# Reading a minibinder's interface with a bacterial MG10 domain

The starting design was a helical minibinder of 69 residues, directed at a bacterial alpha-2-macroglobulin MG10 domain-containing protein from Hymenobacter.

Target sequence, possibly a single domain of the protein: MQLQRQLFRERRTAAGPVLEPLTPAKPLRVGEVLVVRLTLRTDRTLEYVHLKDQRAAGLELISQVSGYRYQGGLGYYESPRDAATNFFMGELPKGTHVFEYRLRAAQSGDFSGGLSQIQCLYASEFTSHSAGQRLQIGSN

Starting binder: DYEAEVRELLRALEELVESDDEGERDMAKFLIAKIRELVERGDEERLRRVLKFARAFISVVEEARRERQ

Backbone model:
Amino acid sequence: MQLQRQLFRERRTAAGPVLEPLTPAKPLRVGEVLVVRLTLRTDRTLEYVHLKDQRAAGLELISQVSGYRYQGGLGYYESPRDAATNFFMGELPKGTHVFEYRLRAAQSGDFSGGLSQIQCLYASEFTSHSAGQRLQIGSN
Amino acid sequence: DYEAEVRELLRALEELVESDDEGERDMAKFLIAKIRELVERGDEERLRRVLKFARAFISVVEEARRERQ
């Protein structure tokens, strides 16, 4: 079982929104939109899956509402909270699953990126991201 | 004492069966069925894990409902 988190700046262009990887030379800036992409790969069907993605303290929710989502053949309950976004699934099929959500950079600073944690009925809690991941947010 | 916790969580889940949100209804039905199955089988380890999941789910649903008030 493998859980990966990727962070992108969302930029608007004449052709629509574009996701741009963050680099040390071009850090996220206050006011910009961050897209969080969680990629979960499992070699077996999992049951009663709770995925919790903690966010850096300088990020805030963009008006997201809790509720049922259906994407890519997968139904889940998404619940964005002040410090974390939660995903609940009764069943997660074998394969690769992608969850994306948006945040806004609200404060400049150097922050811990937080943990992504997953747990399910038949396995111990699994933590994919290390505490060593940092997020730099520049002033605008 | 998981017997008291089971009763409390089943009561909360039964209220969610009538929710306006399809995901809340479906998850509540799913959890009720699994909890009852595990209690009948006496599978305490799996029951504890499902109760943990159910507690977390109910907590976020109740919090979201308070924000809509």

All structures and outcomes here were predicted by computation, and none was measured.

The binder laid helices 2 and 3 across the target's strands and neighboring loops. From helix 3, F53, A56, F57 and V60 gathered around target F88. From helix 2, F30, L31 and K34 leaned against target Y48. Binder R46, R49 and V50 met the loop carrying target L121. Polar contacts included hydrogen bonds from binder D21 and E24, and salt bridges from E63 and E67 to target R81.

Each mutant was made from the running best and compared with it. Mutations always refer to the binder.

## 1. E63K+E67I

Our model suggests that E63K+E67I severely hinders recognition of the target. Both helix 3 glutamates had formed salt bridges with target R81, and the mutant could not be placed reliably. Lysine brings a like charge toward arginine and isoleucine offers no charge, so lost electrostatic pairing is a plausible cause.

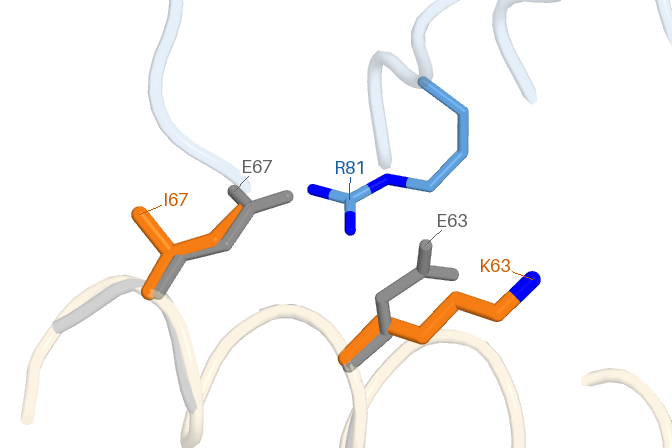
E63K+E67I overlaid on the earlier pose near target R81, with old side chains gray, new ones orange and target residues blue. Here and below, any dashes link polar atoms that lie close in one sampled model; the discussion ignores those that don't recur across predictions.

## 2. D21N+E22A

D21N+E22A is likely a major setback. Loop residue D21 had hydrogen-bonded to the backbone of target Y68, while E22 in helix 2 had no lasting contact. No dependable pose emerged. Asparagine may replace aspartate poorly here, although the pair also removed negative charge at a helix start, where it is often stabilizing.

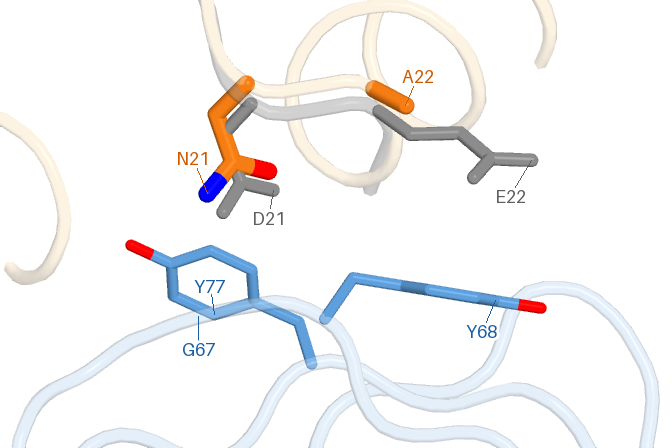
D21N+E22A overlaid on the earlier pose, with target G67, Y68 and Y77.

## 3. D21F+F53Y

In silico, D21F+F53Y should sharply lower affinity, and its placement was uncertain. Phenylalanine cannot make the side-chain hydrogen bond of D21. F53Y added a hydroxyl to a helix 3 ring nestled among target Y48, V49, H50 and F88. Either change could have been responsible.

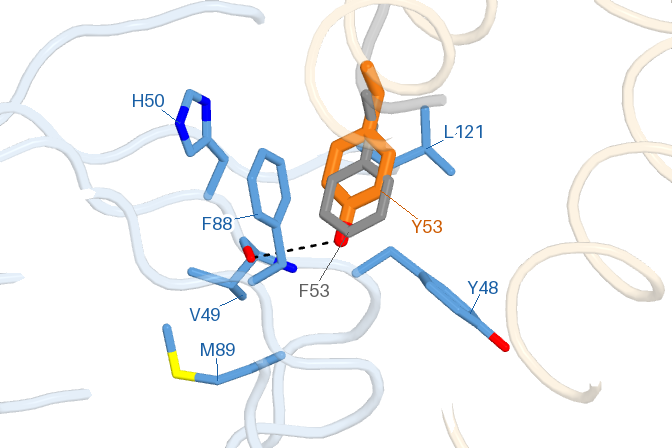
F53Y with target Y48, V49, H50, F88, M89 and L121.

## 4. V50L

V50L was evaluated and predicted to bind more strongly than the running best. In helix 3, valine had rested against target L121, whereas leucine met target Y48. The longer side chain probably made better use of that aromatic surface. This mutant became the running best.

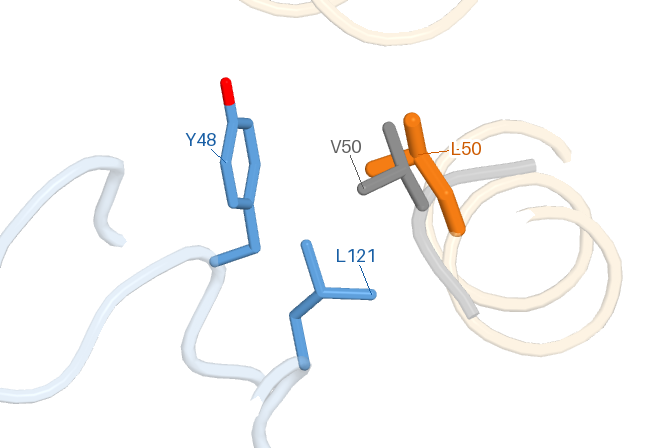
V50L with target Y48 and L121.

## 5. E24T+F53Y

Our model suggests that E24T+F53Y greatly weakens recognition. E24 in helix 2 had lain against target Y77 and hydrogen-bonded to it, but the shorter threonine only grazed target Y68 and Y77. Y53 kept the phenylalanine's neighbors and added hydrogen bonds to the backbone of target V49 and M89. Extra hydrogen bonds did not ensure a better design, though the cost cannot be assigned to either mutation alone.

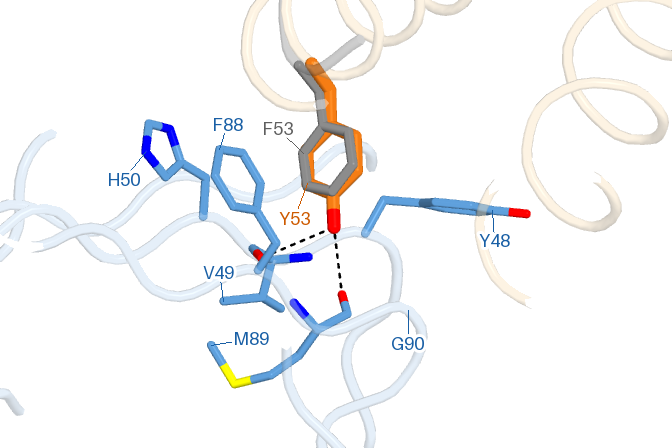
F53Y with target Y48, V49, H50, F88, M89 and G90.

## 6. D21N+F30Y

D21N+F30Y is likely a large step backward. N21 bonded to the backbone of target S66 instead of Y68. F30 in helix 2 had covered target Y48 and G90, with its backbone hydrogen-bonded to Y48, but tyrosine only brushed them. Binder M27, L31 and K34's neighbor helix, through K52, also lost contacts, while V60 and E67 gained some. A loosened helix 2 may explain the result.

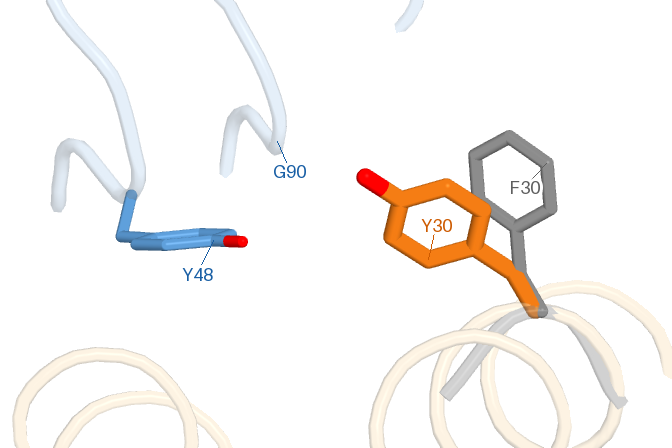
F30Y with target Y48 and G90, the old binder overlaid on the new pose.

## 7. V60I

In silico, V60I should lower affinity substantially. Valine in helix 3 had touched target S79, R81 and F88, and isoleucine exchanged R81 for N86. That modest change hardly explains so large a penalty, but the site may have little room for an extra methyl group.

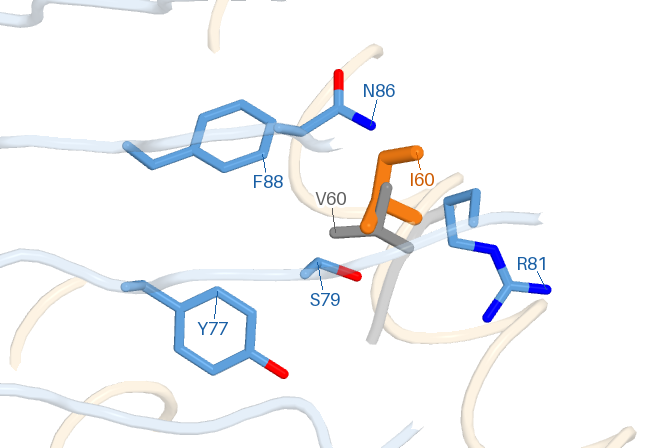
V60I with target Y77, S79, R81, N86 and F88.

## 8. E24D

On evaluation, E24D was predicted to bind more weakly than the running best. Aspartate still hydrogen-bonded to target Y77 and gained a salt bridge with target R81, but the binder shifted. Its M27 left target F88 and M89 for Y77, and its F30 lost the backbone bond to target Y48. The new contacts apparently did not repay those losses.

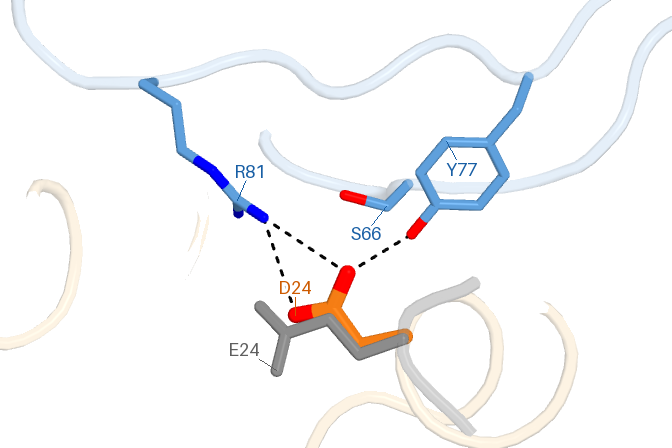
E24D with target S66, Y77 and R81, the old binder overlaid on the new pose.

## 9. F57A

Our model suggests that F57A badly impairs recognition. This helix 3 ring had lain against target Y77 and F88, and with alanine no reliable complex was found. A methyl group cannot fill the space of a ring, so this single mutation points to F57 as a likely anchor.

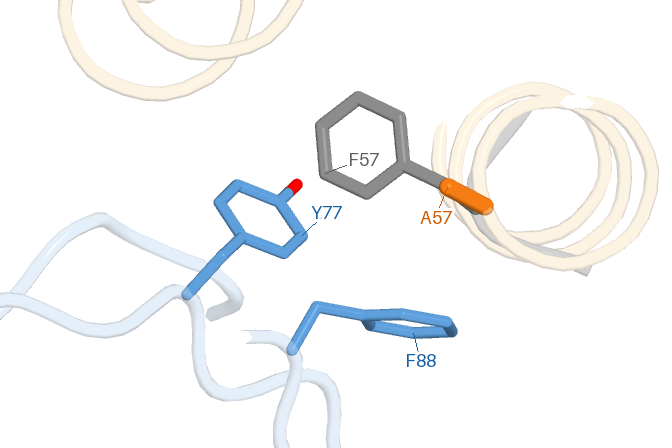
F57A with target Y77 and F88.

## 10. D21M+K34M

D21M+K34M is likely a serious setback, and it gave no trustworthy pose. D21 had bonded to the backbone of target Y68. K34 in helix 2 had lain along target Y48 and hydrogen-bonded to target Y122. Methionine offers a flexible nonpolar chain but is a poor substitute in either bond, which may account for the loss.

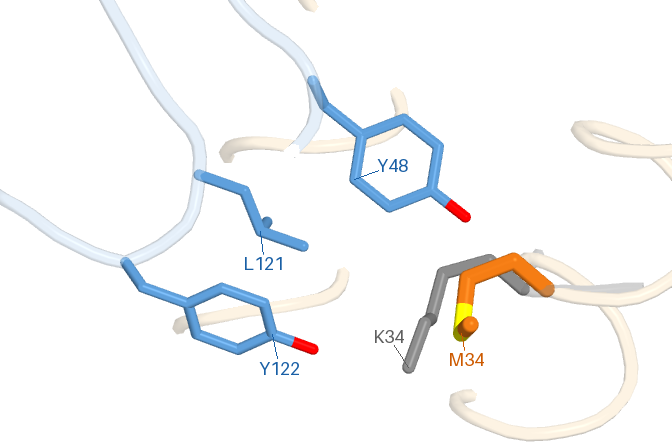
K34M with target Y48, L121 and Y122.

## 11. L50I

In silico, L50I should lower affinity. Isoleucine kept the contact with target Y48 and added target L121, so the contacts alone do not explain the decline. Valine and isoleucine both branch at the beta carbon, and both fared worse than leucine. Leucine's shape, or its greater preference for helices, may suit this position.

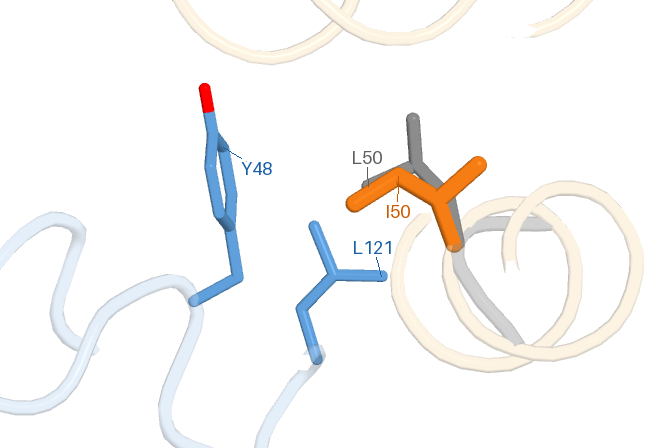
L50I with target Y48 and L121.

## 12. G23M+M27L

G23M+M27L was evaluated and predicted to bind far more weakly than the running best, with no settled pose. In helix 2, G23 had skimmed target Y68 and Y77, and M27 had reached target F88 and M89. A large side chain in place of glycine could crowd the tyrosines, while leucine could lack methionine's reach.

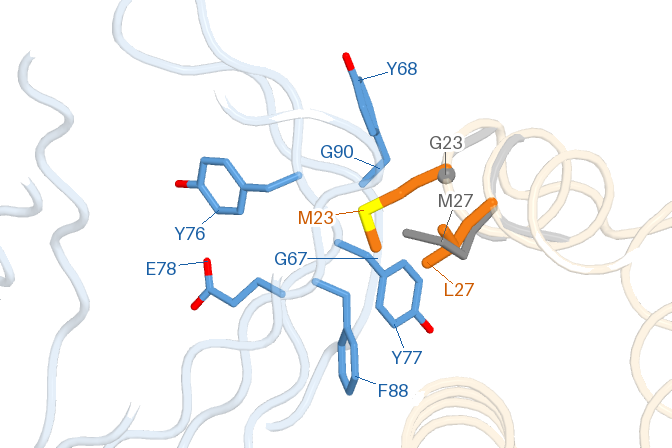
G23M+M27L overlaid on the earlier pose, with target G67, Y68, Y76, Y77, E78, F88 and G90.

## 13. L31V+L38H

Our model suggests that L31V+L38H enhances recognition. Within helix 2, V31 gave up leucine's contact with target Y48. Position 38, previously uninvolved, now met that ring and hydrogen-bonded to the residue. Histidine suits tyrosine by being both aromatic and polar, although its contribution was not isolated.

Elsewhere, binder R46 gained a salt bridge with target E47, F53 reached target M89, and A56 met target H50. Binder E24 lost its hold on target Y77, and M27 left target F88. Both mutations entered the running best.

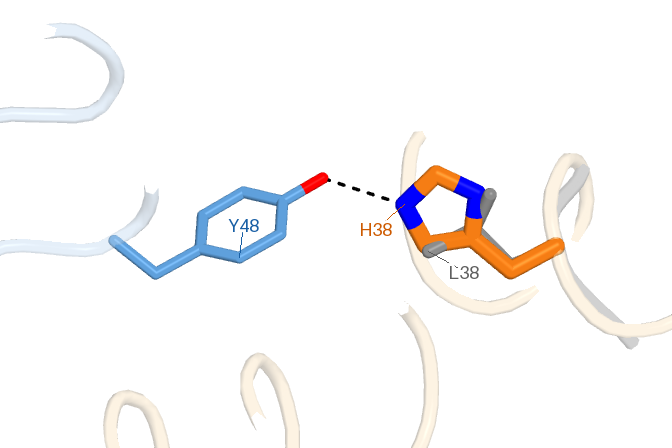
L38H with target Y48, the old binder overlaid on the new pose.

## 14. K34I+R49L

K34I+R49L is likely much worse, and it left the binder's position unresolved. K34 had by then only brushed target Y48, while R49 in helix 3 lay against target L121. Leucine might seem a natural partner there, but the pair replaced long, positively charged side chains with shorter nonpolar ones. Reach or charge may have mattered more than these light contacts implied.

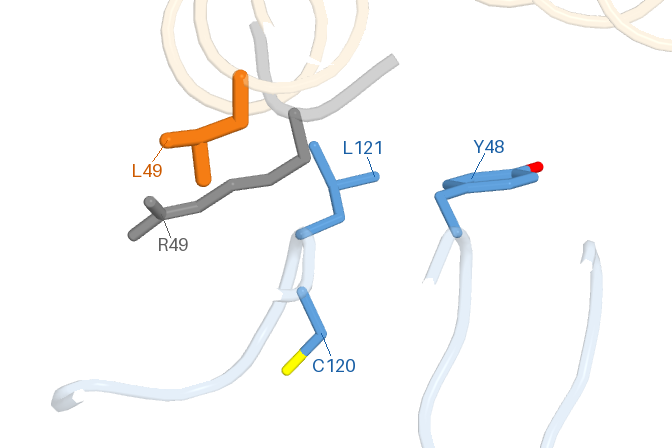
R49L with target Y48, C120 and L121.

## 15. R46M+E67A

In silico, R46M+E67A should reduce affinity markedly. Both changes lay in helix 3. M46 touched target Y122 but forfeited the salt bridge with target E47. A67 lost the salt bridge with target R81 and the backbone bond to target D82. Binder H38 also lost its hydrogen bond to target Y48, although E24 regained target Y77. Removing charge pairs at both ends of the helix probably outweighed any relief of repulsion between E67 and target D82.

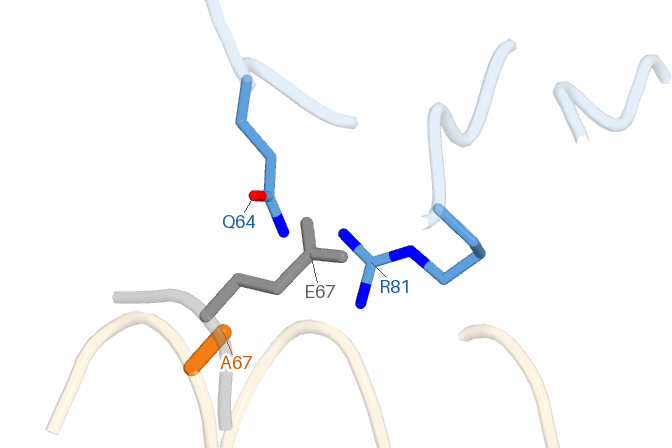
E67A with target Q64 and R81, the old binder overlaid on the new pose.

## 16. R46E+A56K

Evaluation of R46E+A56K predicted much weaker binding than the running best, and no credible pose. R46E put a negative charge where arginine had paired with target E47. A56K put a long, charged side chain where a methyl group had fitted against target H50. Repulsion, crowding or both could be the cause.

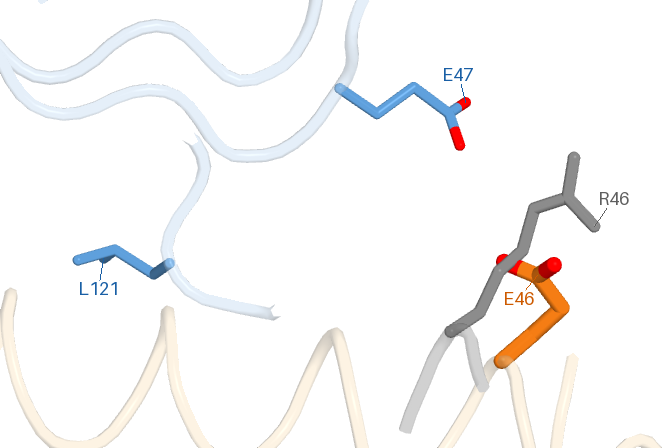
R46E with target E47 and L121.

## 17. M27F+K34R

Our model suggests that M27F+K34R hinders recognition. M27 had touched target Y77, and phenylalanine spread across target Y68, Y77 and F88. R34 met target Y48 more fully than lysine had. However, binder F30 lost target Y48, and A56 moved from target H50 to F88. The bulkier residues may have gained contacts at their neighbors' expense.

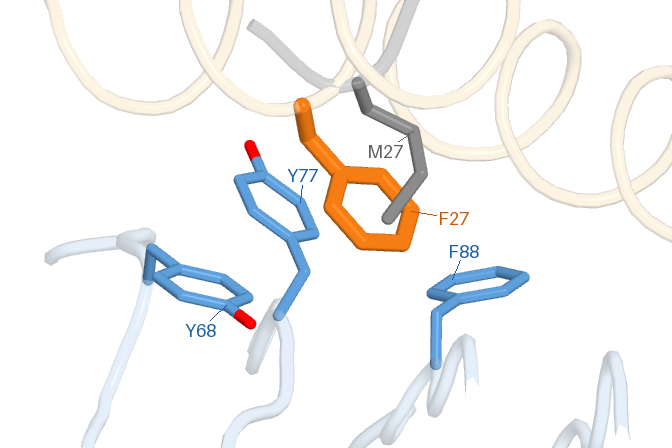
M27F with target Y68, Y77 and F88.

## 18. E24M+H38N

E24M+H38N is likely a heavy loss, and the mutant could not be positioned with confidence. E24 had only grazed target Y77, whereas H38 had both touched and hydrogen-bonded to target Y48. Asparagine remains polar but lacks the ring, which offers one explanation. Earlier replacements of E24 also fared poorly, so either mutation could matter.

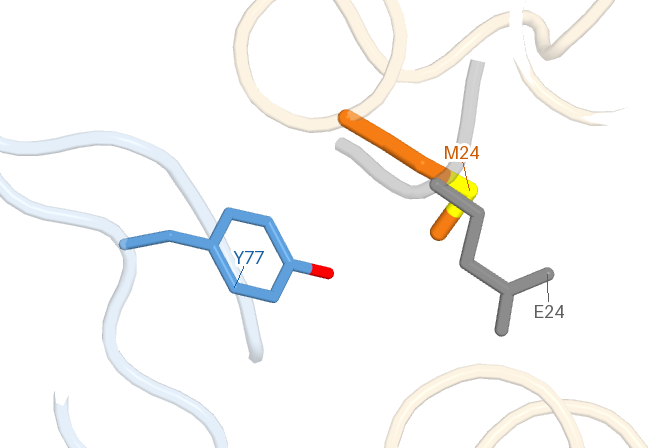
E24M with target Y77.

## 19. D26R+K34R

In silico, D26R+K34R should raise affinity. In helix 2, D26 had made no lasting contact, but arginine reached target Y68, an aromatic surface well suited to its long, flat-ended side chain. R34 hydrogen-bonded to target Y48. Binder R49 also engaged target Y48, and E45 met target L121. K34R had appeared in the less favorable mutant 17, so its partner mutation evidently mattered. Both mutations were kept.

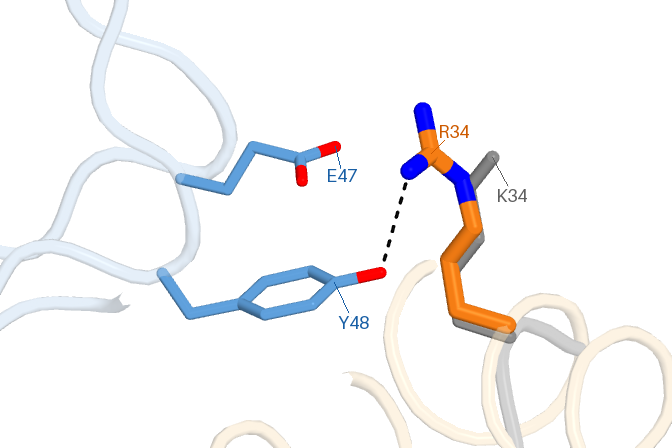
K34R with target E47 and Y48.

## The final design and what the target wants

Mutant 19 was the best overall, carrying D26R+L31V+K34R+L38H+V50L. It was predicted to be far better than the start, with a confidently modelled interface.

Final binder: DYEAEVRELLRALEELVESDDEGERRMAKFVIARIREHVERGDEERLRRLLKFARAFISVVEEARRERQ

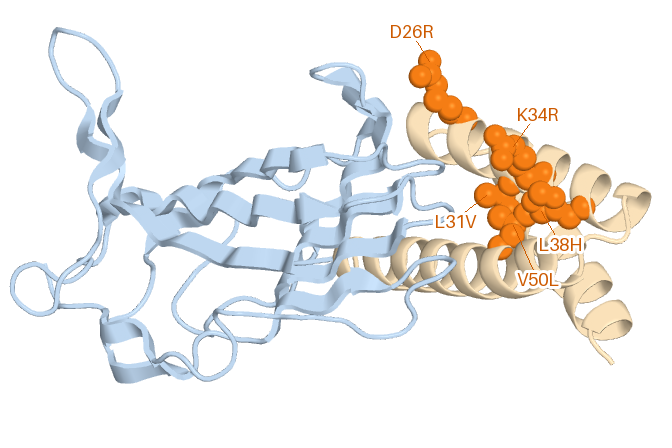
The final complex, with the target pale blue, the binder pale orange and side chains that differ from the start as orange spheres.

The predictions favor a nonpolar center over target Y77 and F88. Binder F57 had the clearest support as an aromatic anchor, with F53 beside it and compact residues at 56 and 60. Flexible M27 and long R26 covered the neighboring tyrosines, target Y68 and Y77.

They also favor surrounding target Y48 with mixed chemistry: phenylalanine at binder position 30, leucine at 50, and hydrogen bonds from R34, H38 and R49. At the ends of helix 3, they favor complementary charges, with binder R46 facing target E47, and E63 and E67 near target R81.

The predictions argue against removing the ring at binder position 57, enlarging V60, using a beta-branched residue at 50, or shortening E24. More tentatively, since these changes came in pairs, they disfavor replacing D21, using tyrosine at 30 or 53, adding bulk at 23 or 56, and neutralizing or reversing the charges that face target E47 and R81.